# Designing a minibinder for a Vibrio DUF1801 domain-containing protein

Target sequence: MMIETDSQIENLLSDFKMTNLELFQVITELRKTVKESLPTIEEAVKYGGLVFLKEGELLGGIFLRKAFVTMEFSFGNELQDPNNLLEGTGKFRRNIKFRNLDDIDTKLAKYYIEQVYT

Starting binder: MKKQYRFYDAALMGISGGDGPDSVYEAIAVEAAIEFGLSIEELDEFIAYLDREVADTDDEDERHIARILRGMRGQYAAYVARQQQ

Predicted starting complex, target first:
């Protein structure tokens, strides 16, 4: 899994980079934040993006769109959201849209990512 | 969590906010349906459920995924049929 998954991740990121360099840089920075905040998180390429799992449970993912990167939280309803930055009206899933690197800080990506295990 | 909710979370995760051609998202929905082992009957029940929800909502993501699931049904049914050969 890890060796094959690493190759799939490299291919996905290469495709993102060729598609949109600026948003690829957003994806790379978000991925770095996830791995630093959640050091035991598992990564996989699924559903057209980079997904994050713990013990086989899908917890979230990072997906390229034409004008933004969306970061998805499978159990986003459980995250503290004092600044009302989470989007989505479903029972569980929430997301945040990042249009550039500055959004990572101004939309508090690390704050939400750190809560994923809790 | 029920299989249907896990399928929906996975499919919507890949489809939400998507602005590419429907065929891309139909393939994603098929991927999720395969992952969670949906029967055609389960898929049809879920499509019917979404069609009722969409009638009462302005949620663009729900309308989008409902359209995608209707569009992918035929190819998923063909996949399921091939697995039974």
């Amino acid at each position: 899994m890890m060796i094959e998954t690493d190759s799939q991740i490299e291919n996905l990121l290469s495709d993102f980079k060729m598609t949109n360099l600026e948003l690829f840089q957003v994806i790379t920075e978000l991925r770095k934040t996830v791995k630093e905040s959640l050091p035991t998180i598992e990564e996989a390429v699924k559903y057209g993006g980079l997904v994050f799992l713990k013990e086989g449970e899908l917890l979230g993912g990072i997906f390229l769109r034409k004008a933004f990167v969306t970061m998805e939280f499978s159990f986003g309803n459980e995250l503290q959201d004092p600044n009302n930055l989470l989007e989505g009206t479903g029972k569980f899933r929430r997301n945040i849209k990042f249009r550039n690197l500055d959004d990572i800080d101004t939309k508090l990506a690390k704050y939400y990512i750190e809560q994923v295990y809790t | 969590m029920k299989k249907q909710y896990r399928f929906y979370d996975a499919a919507l995760m890949g489809i939400s906010g998507g602005d590419g051609p429907d065929s891309v998202y139909e393939a994603i929905a098929v991927e999720a349906a395969i992952e969670f082992g949906l029967s055609i009957e389960e898929l049809d029940e879920f499509i019917a459920y979404l069609d009722r929800e969409v009638a009462d909502t302005d949620d663009e993501d729900e309308r989008h995924i409902a359209r995608i699931l209707r569009g992918m049904r035929g190819q998923y049914a063909a996949y399921v049929a091939r697995q039974q050969q």

All structures and binding effects described here are computed predictions; none has been measured.

## Helix 1 and its neighbors

Is the mutant with M13Y, D19E and E31D predicted to bind more tightly than the incumbent, the best design so far? No, far less tightly, so the starting binder stays. In helix 1, M13 rests against the target's L58, G60, F63 and E72. Tyrosine keeps these contacts and adds hydrogen bonds. However, loop residue 19 loses its hydrogen bond to the target's K66 backbone, and the shortened residue 31 in helix 2 lets go of the target's Y47. These losses may outweigh the gains.

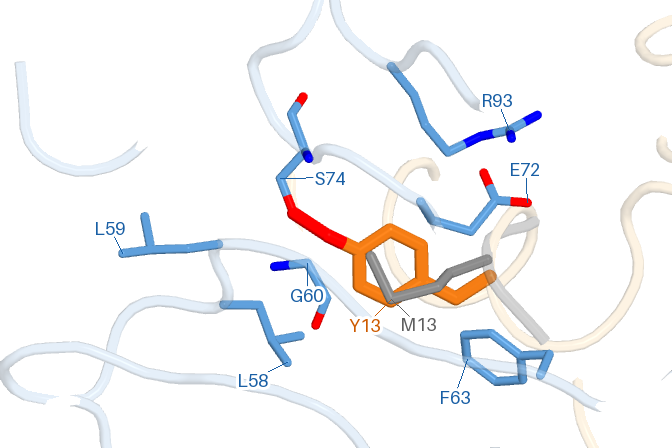
M13Y beside the target's L58, F63, E72 and S74, with the old side chain gray, the new one orange and target residues blue. In every panel, a dashed line is a polar contact in that particular model; the text goes by what most predictions agree on, which may be fewer bonds.

What verdict do the predictions give L12F, G14V and E31S? Very unfavorable: binding drops sharply. In the incumbent, L12 leans on the target's R93, the G14 backbone hydrogen-bonds to R65, and E31 holds Y47. The mutant cannot be placed reliably on the target, so its contacts offer no explanation.

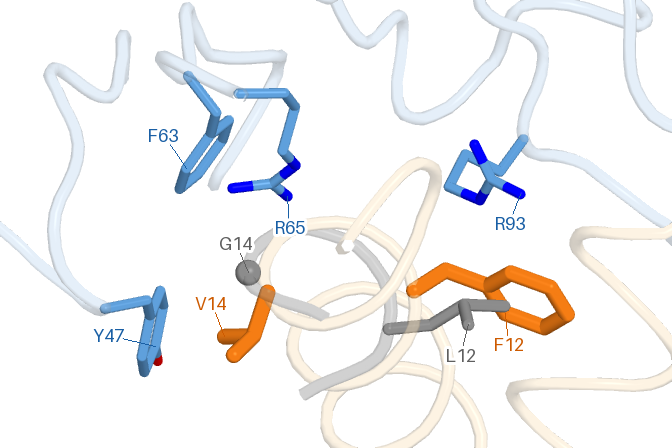
G14V and L12F with the target's Y47, F63, R65 and R93.

Do M13F, I15R and A32L strengthen or weaken the modelled complex? They weaken it greatly. Again, no dependable binding arrangement emerges. Phenylalanine is stiffer than methionine, arginine brings positive charge near the target's R65, and leucine adds bulk where A32 meets the target's Y47. Any of these could be responsible.

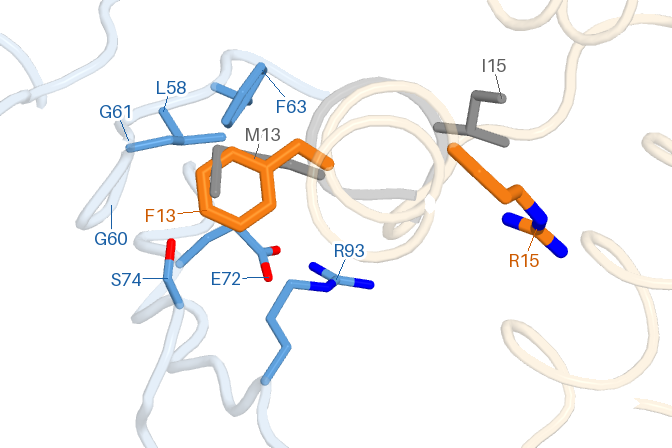
M13F and I15R with the target's L58, F63, E72 and R93.

## The loop after helix 1 and surrounding positions

Which way does D19Y move predicted binding? Downward. Tyrosine still lies against the target's K66 but loses aspartate's hydrogen bond to that backbone, suggesting that touching K66 is not enough. The binder's D59 also loses its hydrogen bond to the target's T89.

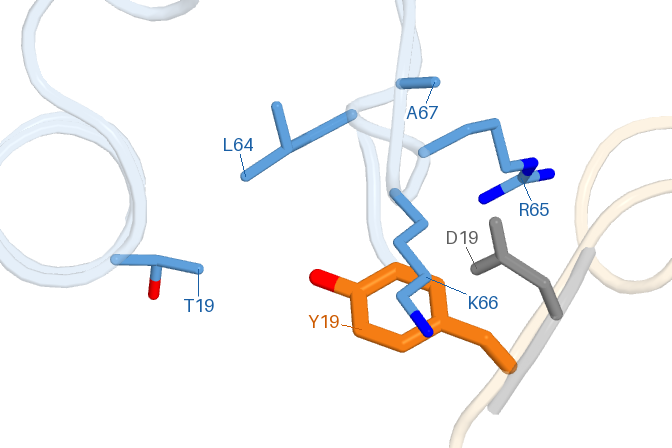
D19Y near the target's R65, K66 and A67.

Are L12I, D19N and A32G expected to let the binder engage more strongly? No, much less strongly. Even the similarly sized N19 misses the hydrogen bond to the target's K66. Isoleucine only grazes the target's R93, and glycine lacks the methyl group that met Y47. The binder's D9 also loses its hydrogen bond to the target's S74. These losses probably add up.

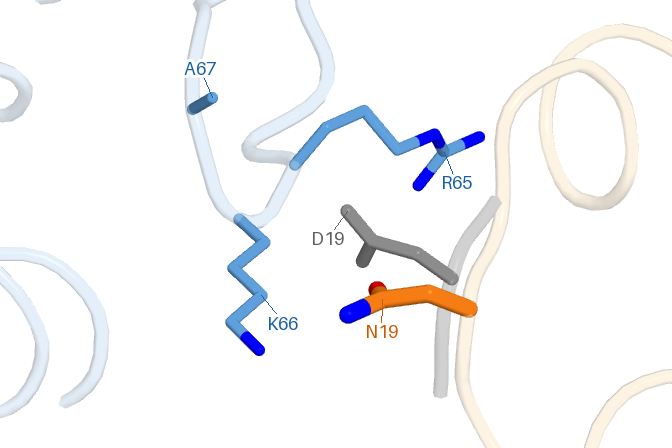
D19N near the target's R65, K66 and A67.

Does predicted binding survive D9N, G20A and E35D intact? Yes, and it improves, making this mutant the incumbent. In helix 2, the shorter D35 keeps the salt bridge to the target's K46 and adds a hydrogen bond and close contact with Y47. The binder's E31 now pairs with K46 too. N9 touches the target's S74 more lightly than D9 did, and loop residue 20 makes no lasting contact in either form. The richer network around K46 is a plausible cause, though no substitution is tested alone.

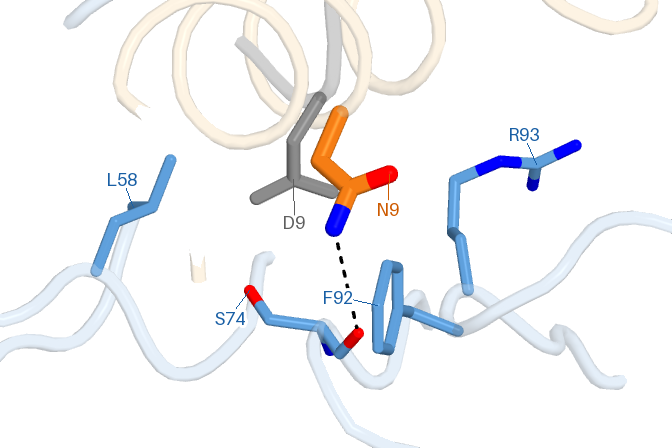
D9N among the target's L58, S74, F92 and R93.

## The periphery and the N-terminal end

Is the mutant with Y49E and D51A modelled to bind more tightly than the incumbent? Yes, more tightly, and both substitutions are carried forward. In helix 3, Y49 only brushes the target's K91, while D51 and both replacements make no steady contact. The contacts do not explain the gain, although alanine's preference for helices might contribute.

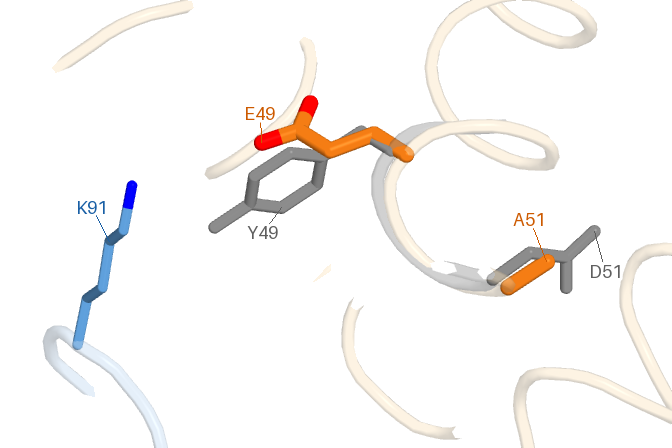
Y49E and D51A, shown with the target's K91.

How do M1K and G17E fare in the predictions? Unfavorably: binding goes down. Loop residue E17 gains a salt bridge to the target's K97, but K1 abandons methionine's contacts with the target's F75 and F92. A charged tip probably suits this aromatic patch poorly. The binder's Y5, N9 and D59 lose contacts too.

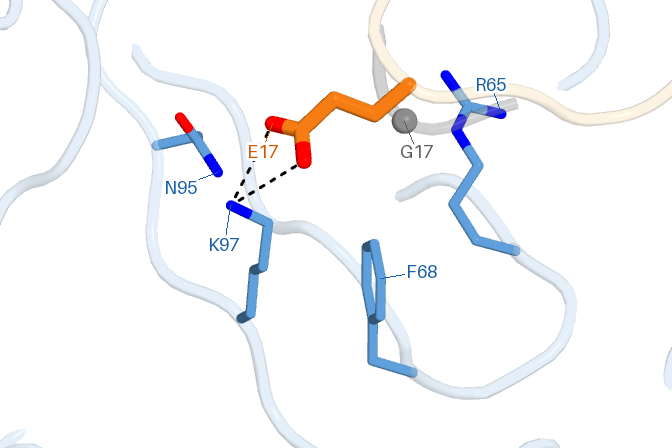
G17E with the target's R65, F68, N95 and K97.

Do Y5P, I28E and D35A strengthen or weaken the computed complex? They weaken it severely. Proline, which tends to disrupt helices, gives up Y5's contacts with the target's K91 and F92. Residue 28 still meets the target's Y47, but A35 loses both K46 and Y47. Damage to the contacts of both helices is the likely explanation.

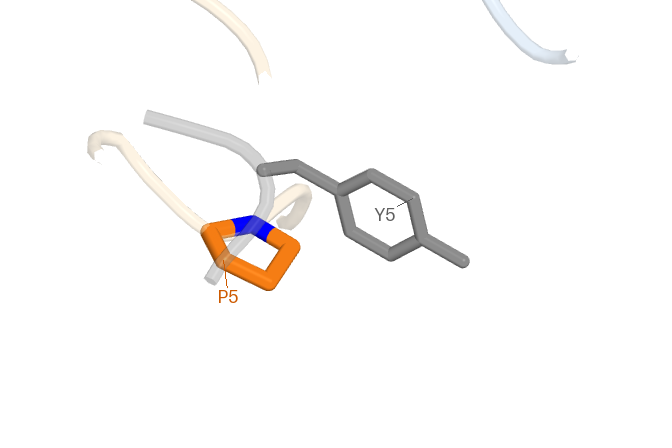
Y5P, with the old binder laid onto the new pose and no target residue near enough to draw.

In which direction does R6D shift expected binding? Downward. R6, in helix 1, forms a salt bridge with the target's E57, whereas aspartate has the same charge as E57 and makes no lasting contact. The binder's nearby Y5 and N9 also lose contacts, suggesting that the bridge steadies this end of the helix.

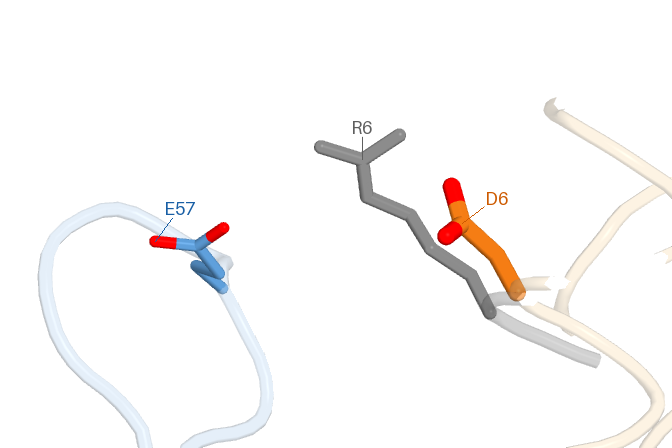
R6D and the target's E57.

## Helix 2 and the R65 region

Will D35E and F36L let the binder engage more strongly in the model? No, far less strongly. E35 retains the salt bridge to the target's K46 and the hydrogen bond to Y47, but no longer nestles against Y47. L36 loses phenylalanine's slight contact with that residue, and the binder's E31 sits less closely against K46. New salt bridges elsewhere apparently cannot compensate. Aspartate may fit better at 35, though F36L clouds the comparison.

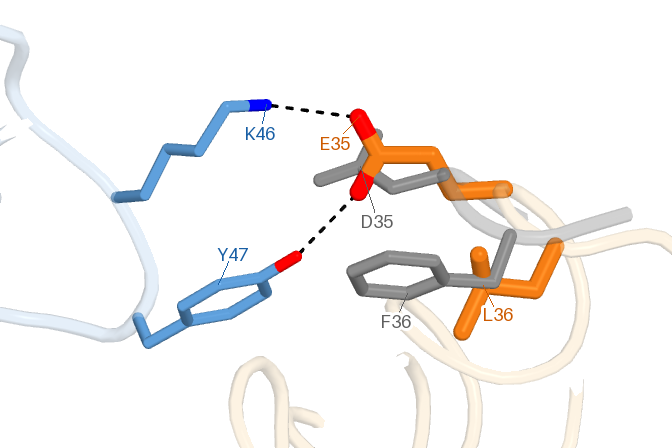
D35E and F36L beside the target's K46 and Y47.

Does computed binding come through M1I, I15V and S16G intact? No, it weakens greatly. I1 still meets the target's F75 and F92, V15 still skims R65, and G16 keeps the backbone hydrogen bond to R65. The visible loss is indirect: the binder's E31 separates from the target's K46. Glycine might loosen the loop, but the local contacts do not explain the drop.

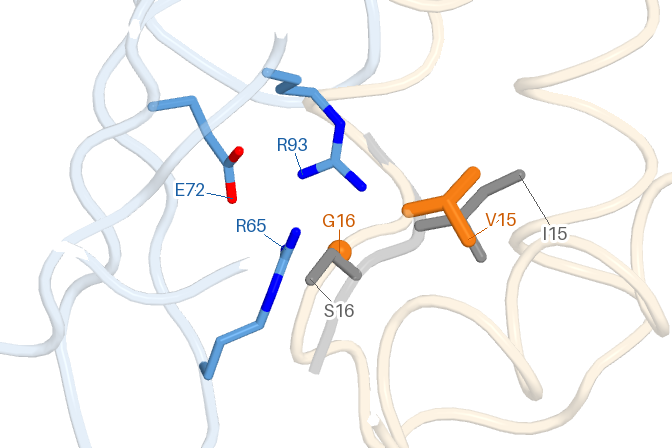
S16G and I15V near the target's R65, E72 and R93.

Is the Y8A mutant predicted to bind more tightly than the incumbent? Yes, and it becomes the new incumbent. Neither side chain at this helix 1 position contacts the target steadily. The binder's N9 trades a hydrogen bond to the target's S74 backbone for one to its side chain, and D19 regains its bond to the K66 backbone, while D59 loses T89. The benefit appears indirect, perhaps because alanine helps the helix settle.

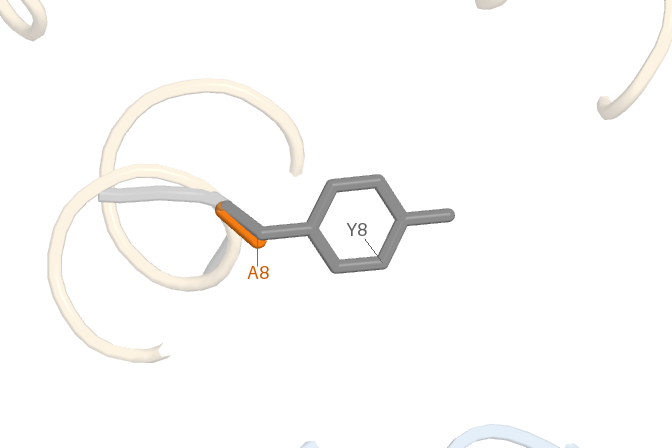
Y8A, with no target residue near enough to draw.

What is the predicted verdict on L12K and G14M? Strongly unfavorable: binding falls a long way. K12 lies closer against the target's R93, and M14 reaches Y47 while keeping its backbone bond to R65. Yet the binder's M13 loses its own backbone bond to R65, and E31 loosens against K46. Like charges near R93, or added bulk at 14, may offset the extra contact.

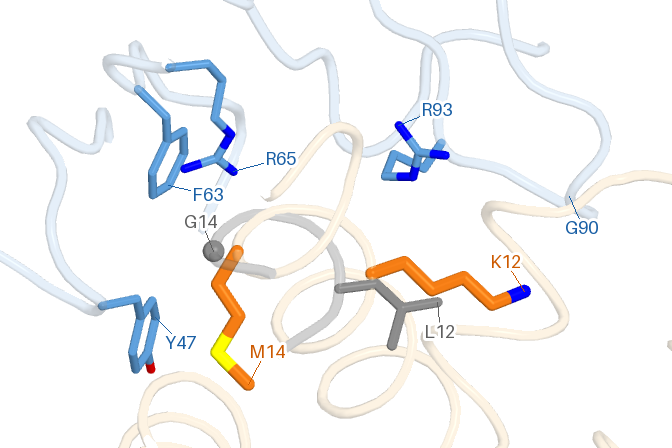
G14M and L12K with the target's Y47, F63, R65 and R93.

Are Y5P, S16K and F36W expected to strengthen or weaken the complex? They weaken it greatly. P5 still touches the target's F92, and W36 makes only glancing contacts. K16 keeps its backbone bond to the target's R65 and gains a hydrogen bond to N95, but places positive charge near R93. The binder's M1 loses F92, and E31 loses its bond to the Y47 backbone. Repulsion and helix distortion could both contribute.

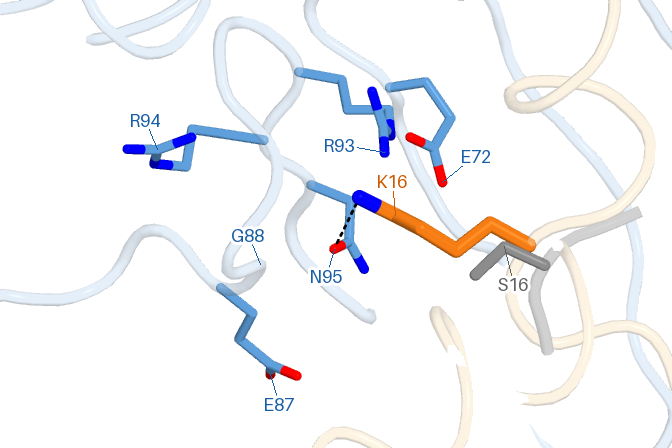
S16K among the target's E72, R93 and N95.

Which way does I15L take modelled binding? Steeply downward. Both isomers, at the end of helix 1, merely brush the target's R65, so direct contact does not explain it. Despite some gains elsewhere, the binder's N9 and M13 lose hydrogen bonds to the target's S74 and R65, and E31 loosens against K46. Isoleucine's shape may help position its neighbors.

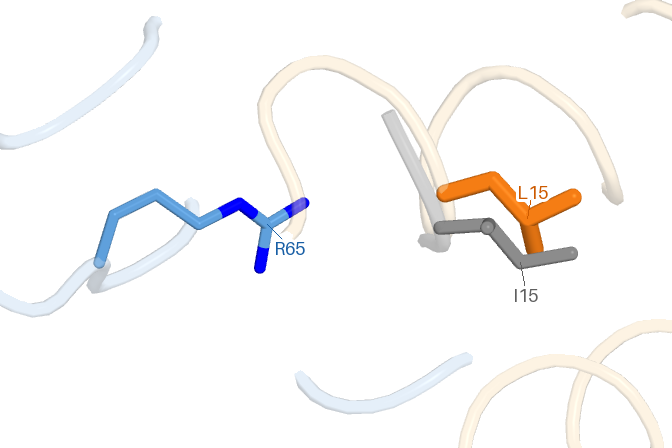
I15L beside the target's R65.

Is E31Y predicted to let the binder engage more strongly? No, much less strongly. Tyrosine keeps contact with the target's Y47 but forfeits the hydrogen bond to its backbone and the salt bridge to K46. Together with the aspartate and serine mutants, this suggests that position 31 needs both glutamate's charge and its reach.

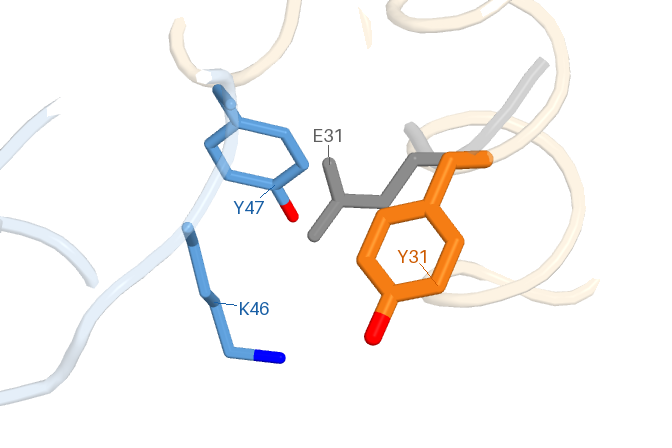
E31Y beside the target's K46 and Y47.

Does expected binding survive M13A, S16D and G18D intact? No, it weakens sharply, and the binder shifts on the target. Of methionine's partners, A13 retains only the target's F63. D16 pairs with the target's R93 but approaches the like-charged E72 and loses its backbone bond to R65. D18 gains a salt bridge to R65. The new ion pairs seem unable to replace the lost fit.

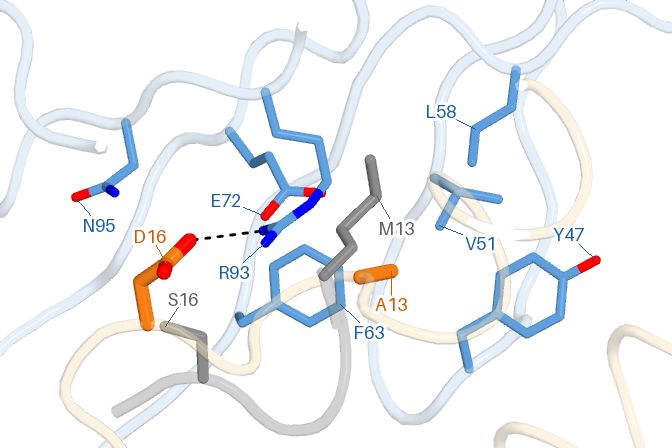
M13A and S16D with the target's L58, F63, E72 and R93.

## What the target wants from a binder

The best design carries Y8A, D9N, G20A, E35D, Y49E and D51A. It is predicted to bind far better than the starting binder, with a confidently modelled interface.

Final binder: MKKQYRFANAALMGISGGDAPDSVYEAIAVEAAIDFGLSIEELDEFIAELAREVADTDDEDERHIARILRGMRGQYAAYVARQQQ

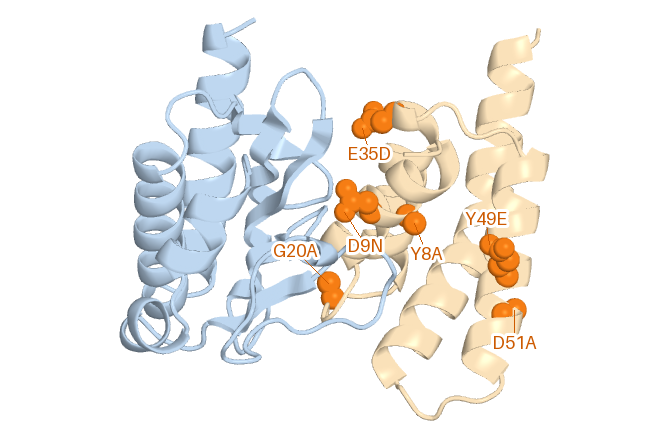
The whole final complex, with the target pale blue, the binder pale orange and side chains that differ from the start as orange spheres.

In helix 2, the predictions favor glutamate at 31 and aspartate at 35, both engaging the target's K46 and Y47, with nonpolar I28 and small A32 against Y47.

Along helix 1, they favor flexible, nonpolar M13 against the target's L58, G60, F63 and E72, positive R6 opposite E57, and polar N9 at S74. The binder's M1 and Y5 cover the aromatic patch formed by the target's F75 and F92. The binder's M13, G14 and S16 make backbone hydrogen bonds to the target's R65, and D19 bonds to the K66 backbone. Keeping isoleucine at 15 and small residues at 14 and 16 is favored, as is alanine at 8, away from the interface.

The predictions most clearly discourage reversing the charge at 6, tyrosine at 19 or 31, and leucine at 15. Proline at 5 and lysine near the target's R93 are also suspect, though tried only in combinations. Added contacts repeatedly accompany weaker predicted binding when established ones are lost.